Biochemist: The target is a putative Fis-like DNA-binding protein from Pseudomonadota: MEKYFHDLNGEKVSGVYDMVLAEVERPLLESVMKHARSNQCRAAEILGINRNTLRKKLKQYKLDK

The starting design is an 89-residue minibinder: DNSGGISREERVAIFLELMEAIRKFAIKFLRSLPDPDYELIEKFEELPNLSPSERIKRMGQLLKELAKMHIVGIALLMIFNKIYKILIQ

How does it sit?

Structural biologist: Its first and fourth helices cover a hydrophobic strip that includes target Val16, Tyr17, Val20, Leu21, Val24 and Leu28. At one edge, binder Glu17 makes polar contacts with target Ser31 and Lys34. Every structure and binding outcome here is computed, and none comes from measurement. Each variant is compared with the template, meaning the best design so far.

Biochemist: What happens with Ala75 to Lys and Ile79 to Val?

Structural biologist: Predicted binding is much weaker. In the fourth helix, Ala75 rests against target Val16 and Val20, and Ile79 against target Tyr17, Val20, Leu21 and Val24. The variant cannot be placed reliably. A long, charged lysine may not fit, and valine may leave a gap.

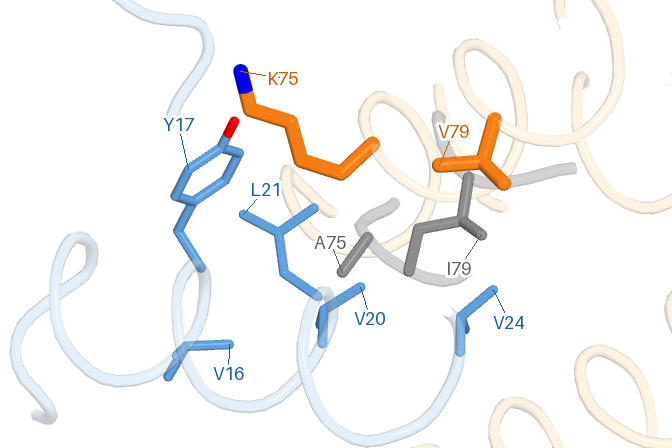
Ala75 to Lys and Ile79 to Val, with old side chains gray, new ones orange, and target residues including Val16, Tyr17 and Val20 blue. Only one of the repeated predictions is pictured each time, with dashes for its possible hydrogen bonds; the text counts only contacts that most of the models share.

Biochemist: And Glu10 to Asp with Ile86 to Trp?

Structural biologist: That gives weaker predicted binding and an uncertain pose. Glu10 only grazes target His35, while Ile86 meets target Leu47. Tryptophan could be too bulky there, though the edits cannot be separated.

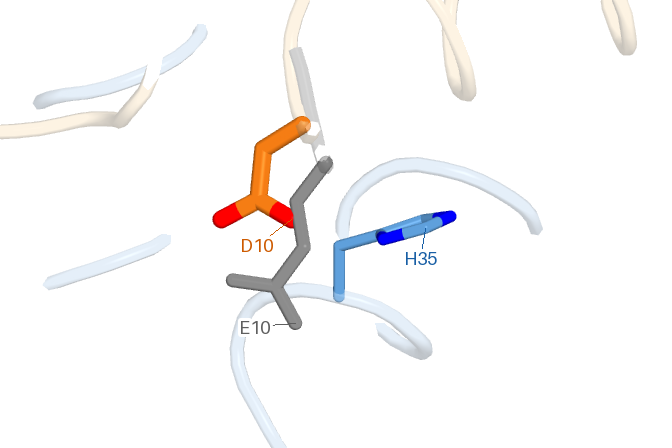
Glu10 to Asp beside target His35.

Biochemist: What about Phe29 to Trp and Ile79 to Phe?

Structural biologist: Predicted binding is stronger, and this becomes the template. Neither residue at 29 holds a lasting contact. Phe79 keeps target Tyr17, Leu21 and Val24 and trades Val20 for Leu28, so its ring may fill the strip better. Elsewhere, binder Ile22 gains target Val24, while binder Ile14 loses target Ser31.

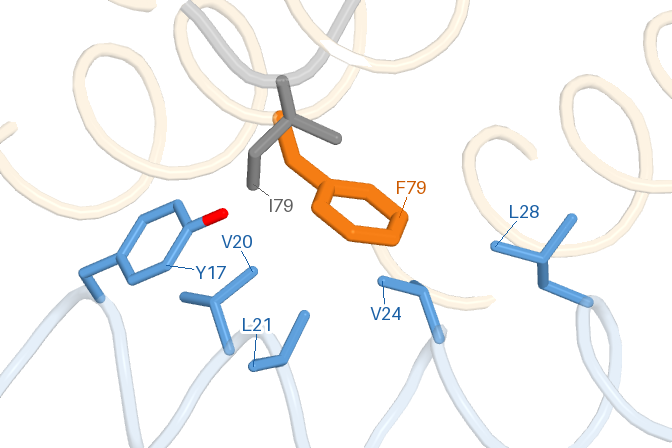
Ile79 to Phe among target Tyr17, Leu21, Val24 and Leu28.

Biochemist: Ser53 to Glu, with Phe79 to Ile?

Structural biologist: Binding is predicted to be weaker. Position 53, in the third helix, stays off the interface. Ile79 recovers target Val20 but gives up Leu28, which suggests the ring's reach helps this template.

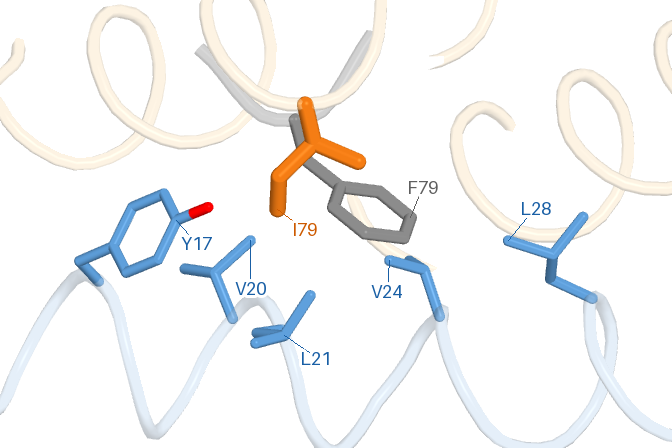
Phe79 to Ile near target Val20, Val24 and Leu28.

Biochemist: How do Ile22 to Val and Phe25 to Val fare?

Structural biologist: They weaken predicted binding. Both shrink side chains on the first helix. Val22 still meets target Val24, but position 25 shifts from target Val20 and Glu23 to Glu23 and Val24. Lost hydrophobic bulk may outweigh a new salt bridge from binder Lys28 to target Glu23.

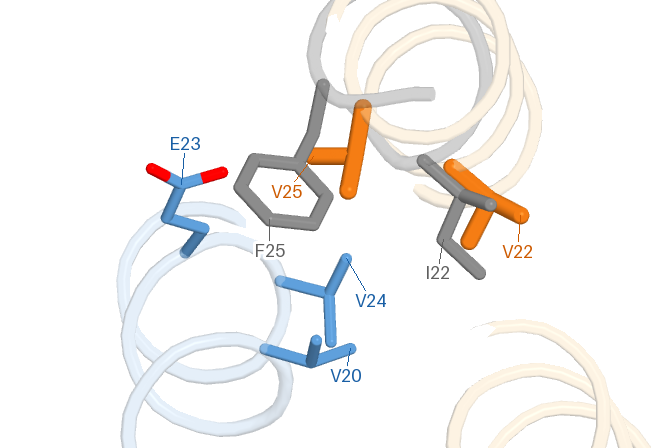
Ile22 to Val and Phe25 to Val beside target Val20, Glu23 and Val24.

Biochemist: And Ile22 to Leu with Met78 to Gln?

Structural biologist: Predicted binding is far weaker, with no dependable pose. In the template, Ile22 touches target Val24 and Met78 lies against target Tyr17. Leucine branches differently and glutamine is more polar, so either might disturb the fit.

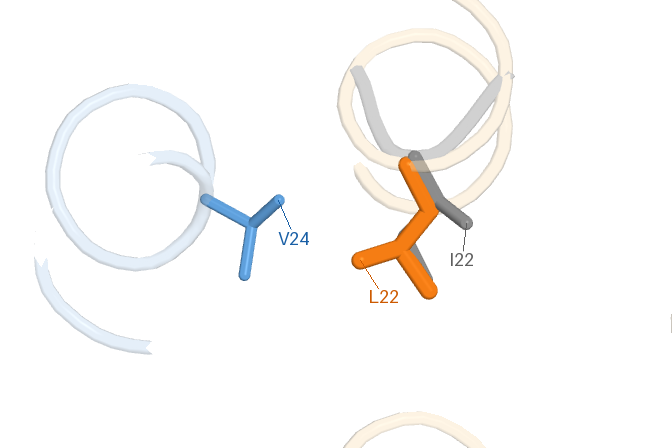
Ile22 to Leu near target Val24, with the variant laid onto the template's pose.

Biochemist: What do Glu10 to Gln and Phe25 to Tyr do?

Structural biologist: They make predicted binding much weaker, and the contacts don't explain it. Gln10 brushes target His35 as glutamate does, and Tyr25 keeps target Val20 and Glu23. Partly burying the added hydroxyl might be costly.

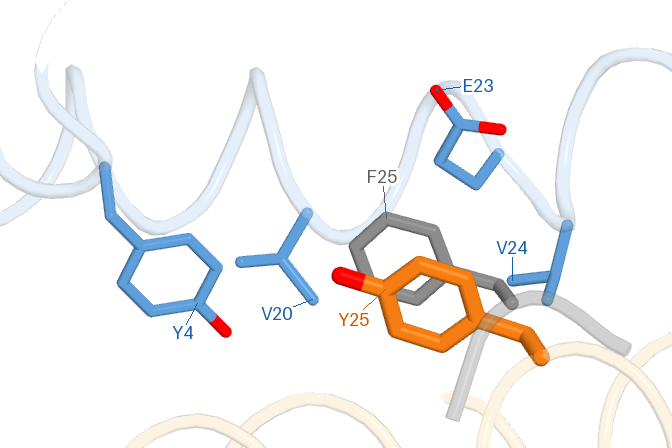
Phe25 to Tyr among target Tyr4, Val20, Glu23 and Val24.

Biochemist: Ile6 to Leu and Glu17 to His?

Structural biologist: Much weaker binding is predicted, and the placement is unreliable. Ile6, in a loop, normally leans on target Ile46. Glu17 hydrogen-bonds to target Ser31 and forms a salt bridge with target Lys34, which a mostly neutral histidine is unlikely to replace.

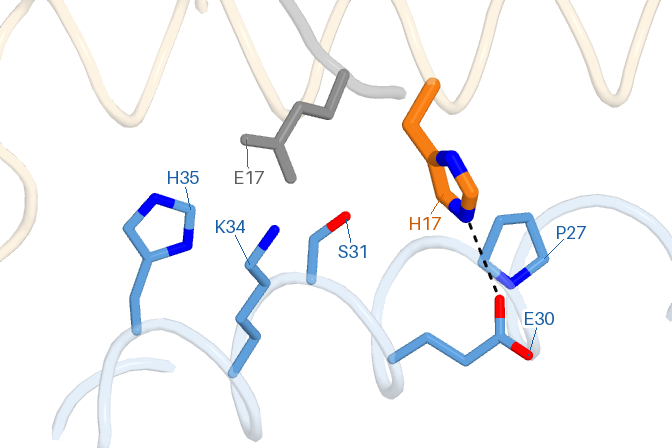
Glu17 to His near target Ser31, Lys34 and His35.

Biochemist: What about Glu17 to Met with Phe79 to Asp?

Structural biologist: Again predicted binding is far weaker, without a trustworthy pose. Methionine removes the charge facing target Lys34, while aspartate puts a charge where the ring meets target Leu21, Val24 and Leu28. Both plausibly mismatch their surroundings.

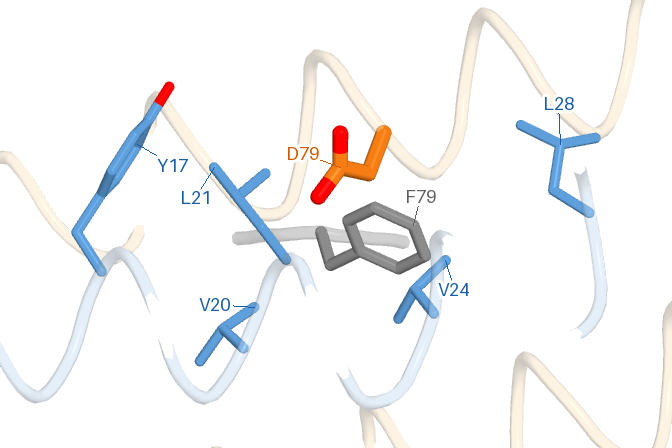
Phe79 to Asp among target Tyr17, Leu21, Val24 and Leu28.

Biochemist: And Ala13 to Gln with Met78 to Leu?

Structural biologist: This pair gives stronger predicted binding and joins the template. Alanine hardly reaches target His35, whereas the longer glutamine lies against it. Leu78 lacks methionine's contact with target Tyr17, but binder Ala75 picks that up, and binder Ile71 gains target Val13. Either edit could be responsible.

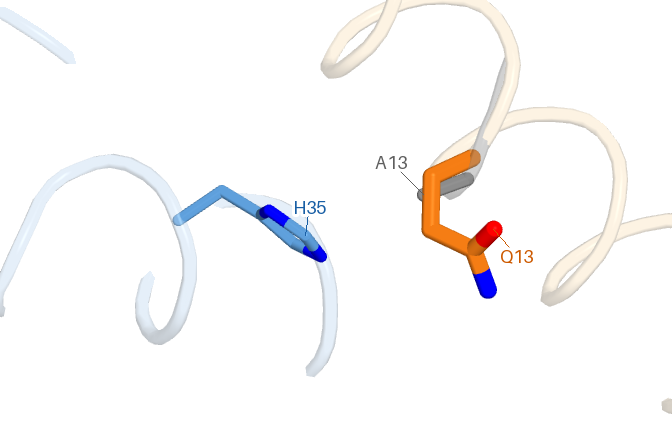
Ala13 to Gln beside target His35.

Biochemist: Trp29 to Tyr and Phe79 to Ile?

Structural biologist: Predicted binding comes out weaker. Position 29 loses a faint touch on target Met1. Position 79 exchanges target Glu25 and Leu28 for Tyr17 and Val20, while binder Ile22 and Ile71 lose target Val24 and Val13, respectively. Reduced coverage around target Leu28 may again matter.

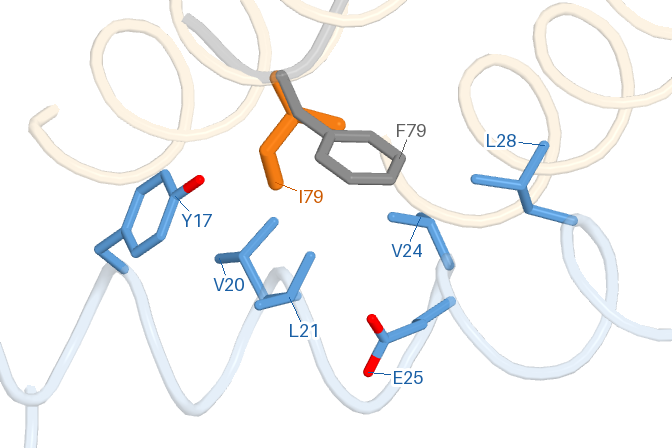
Phe79 to Ile near target Tyr17, Val20, Glu25 and Leu28.

Biochemist: How about Leu18 to Arg and Leu76 to Phe?

Structural biologist: The prediction is much weaker binding, with no settled pose. Leu18 covers target Val24 and Leu28, and Leu76 meets target Val20. Arginine would bring charge into the strip, and phenylalanine might crowd it.

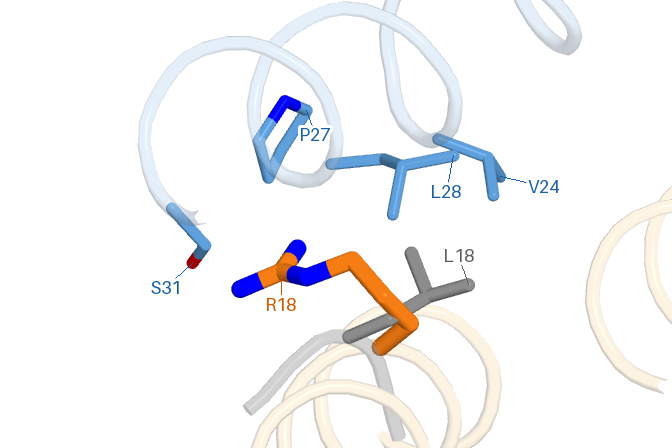
Leu18 to Arg among target Val24, Pro27, Leu28 and Ser31.

Biochemist: And Leu18 to Phe with Phe79 to Ile?

Structural biologist: Predicted binding is stronger, so both edits enter the template. Phe18 keeps target Val24 and Leu28, while Ile79 again trades target Glu25 and Leu28 for Tyr17 and Val20. Since Ile79 also appears in weaker variants, context seems important: a ring at 18 may supply bulk near target Leu28 that otherwise comes from 79.

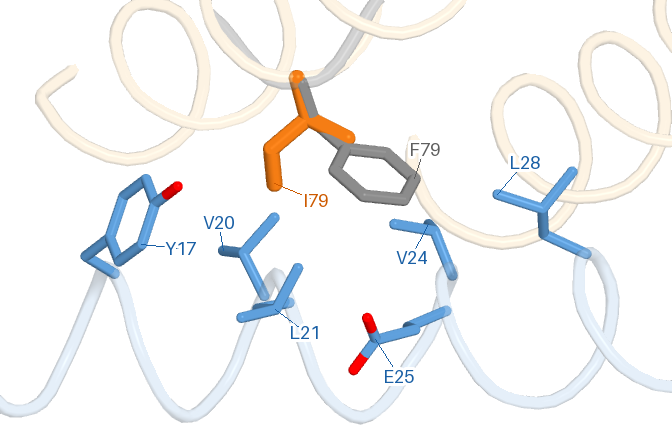
Phe79 to Ile among target Tyr17, Val20, Val24 and Leu28.

Biochemist: What follows from Ile14 to Tyr and Phe25 to Ser?

Structural biologist: Far weaker predicted binding, and a doubtful pose. Ile14 fits against target Val32 and His35, where tyrosine may be too large. Phe25 spans target Met19, Val20 and Glu23, which a small, polar serine probably cannot cover.

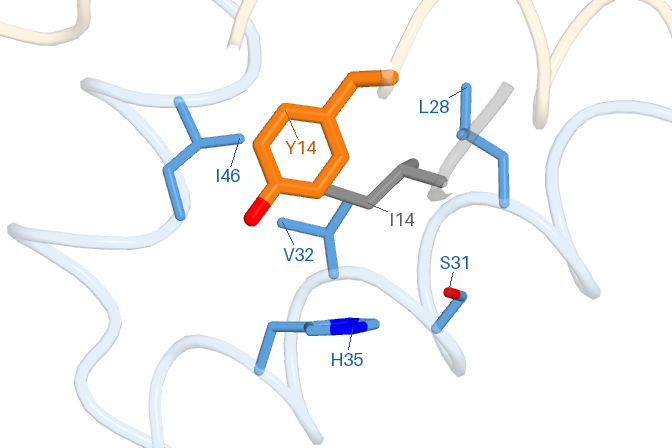
Ile14 to Tyr near target Val32, His35 and Ile46.

Biochemist: Ile6 to Lys with Ile79 to Ser?

Structural biologist: Binding is predicted to be much weaker. Lys6 lets go of target Ile46. Ser79 merely skims target Leu21 and Val24 and loses Tyr17 and Val20. Lost hydrophobic packing is the likely cost.

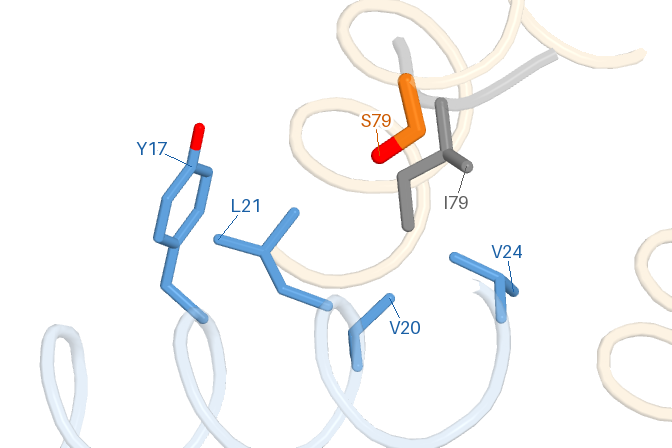
Ile79 to Ser among target Tyr17, Val20, Leu21 and Val24.

Biochemist: What about Gly4 to Ser and Trp29 to Tyr?

Structural biologist: Predicted binding is about the same, so the template stays. In the loop, Gly4 grazes target Arg42, and serine adds only glancing contacts with target Glu45 and Ile46. Neither ring at 29 engages the target steadily.

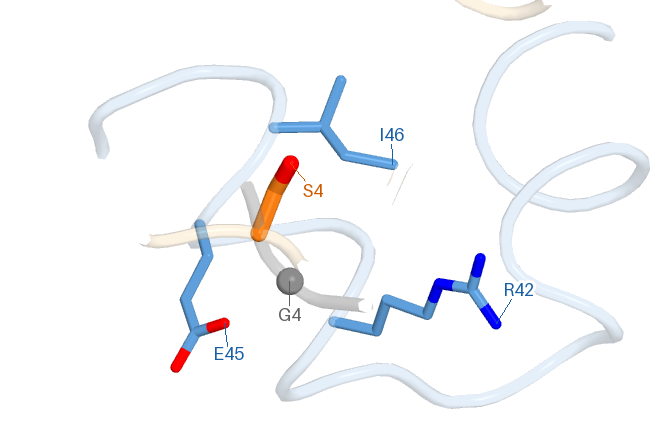
Gly4 to Ser near target Arg42, Glu45 and Ile46.

Biochemist: And Lys28 to Arg with Trp29 to Tyr?

Structural biologist: Predicted binding is essentially unchanged, and neither edit is kept. Unlike lysine here, Arg28 forms a salt bridge with target Glu23, while position 29 remains uninvolved. Competition from water may leave that bridge worth little.

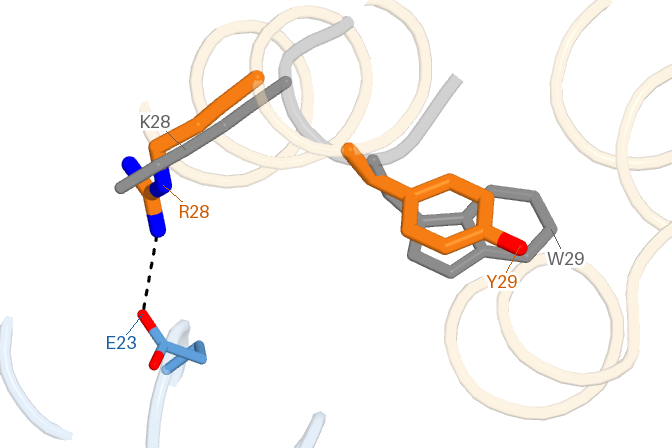
Lys28 to Arg and Trp29 to Tyr, with target Glu23.

Biochemist: Gly4 to Ser and Ile22 to Val?

Structural biologist: Predicted binding holds roughly level, leaving the template as it is. Ser4 loses glycine's faint contact with target Arg42, and Val22 still reaches target Val24. That tolerance hints that Phe25 to Val is the costlier edit in the earlier double-valine variant, although the template differs.

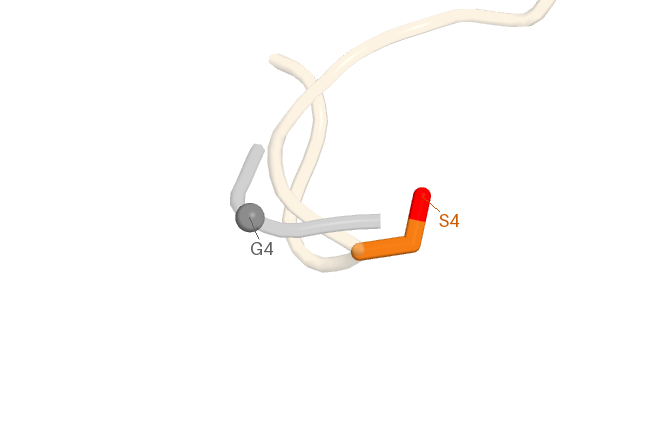
Gly4 to Ser, with the old binder laid onto the new pose and no target residue close enough to draw.

Biochemist: How do Glu17 to His and Ile79 to Tyr fare?

Structural biologist: They give weaker predicted binding. His17 keeps the hydrogen bond to target Ser31 but loses the one to His35 and the salt bridge to Lys34. Tyr79 leaves target Tyr17 and Val20, reaches Leu28 and hydrogen-bonds to Glu25. Those gains apparently fail to cover the losses.

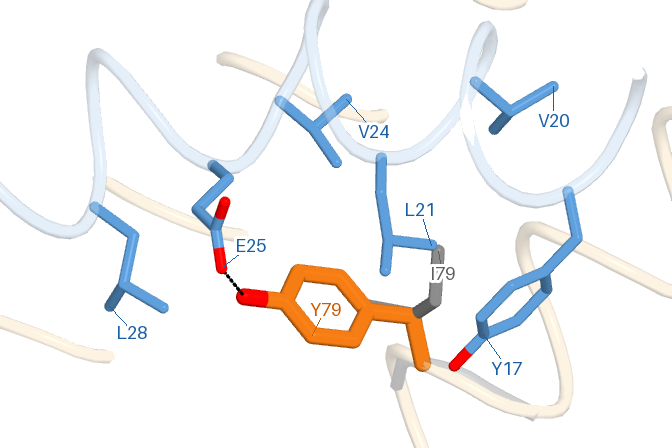
Ile79 to Tyr among target Leu21, Val24, Glu25 and Leu28.

Biochemist: Which design is best overall?

Structural biologist: The template carrying Ala13 to Gln, Leu18 to Phe, Phe29 to Trp and Met78 to Leu, with position 79 back at isoleucine. Its predicted binding is much stronger than the starting design's, and its interface is confidently modelled: DNSGGISREERVQIFLEFMEAIRKFAIKWLRSLPDPDYELIEKFEELPNLSPSERIKRMGQLLKELAKMHIVGIALLLIFNKIYKILIQ

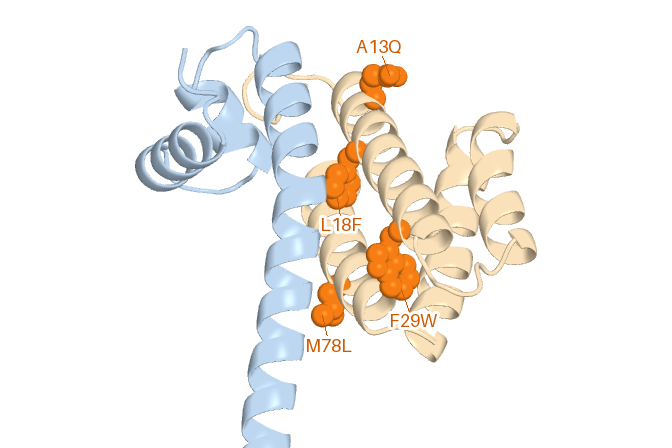
The final complex, with the target pale blue, the binder pale orange, and side chains that differ from the start as orange spheres.

Biochemist: So what does this target want from a binder?

Structural biologist: The predictions favor a fitted hydrophobic face with a polar edge, though paired edits leave individual contributions uncertain. Binder Phe18 and Ile79 cover the strip from target Tyr17 to Leu28, and phenylalanine at either 18 or 79 appears preferable to having it at neither. Binder Phe25, a small Ala75 and Leu76 surround target Val20. Isoleucine suits binder positions 6, 14 and 86, and position 22 accepts isoleucine or valine.

At the edge, the predictions favor binder Glu17 facing target Ser31, Lys34 and His35, possibly helped by binder Gln13. They disfavor variants with charge at binder positions 6, 18, 75 or 79, small polar residues at 25 or 79, tyrosine at 25, or large rings at 14, 76 or 86. Extra peripheral contacts from binder positions 4 and 28 bring no clear predicted gain.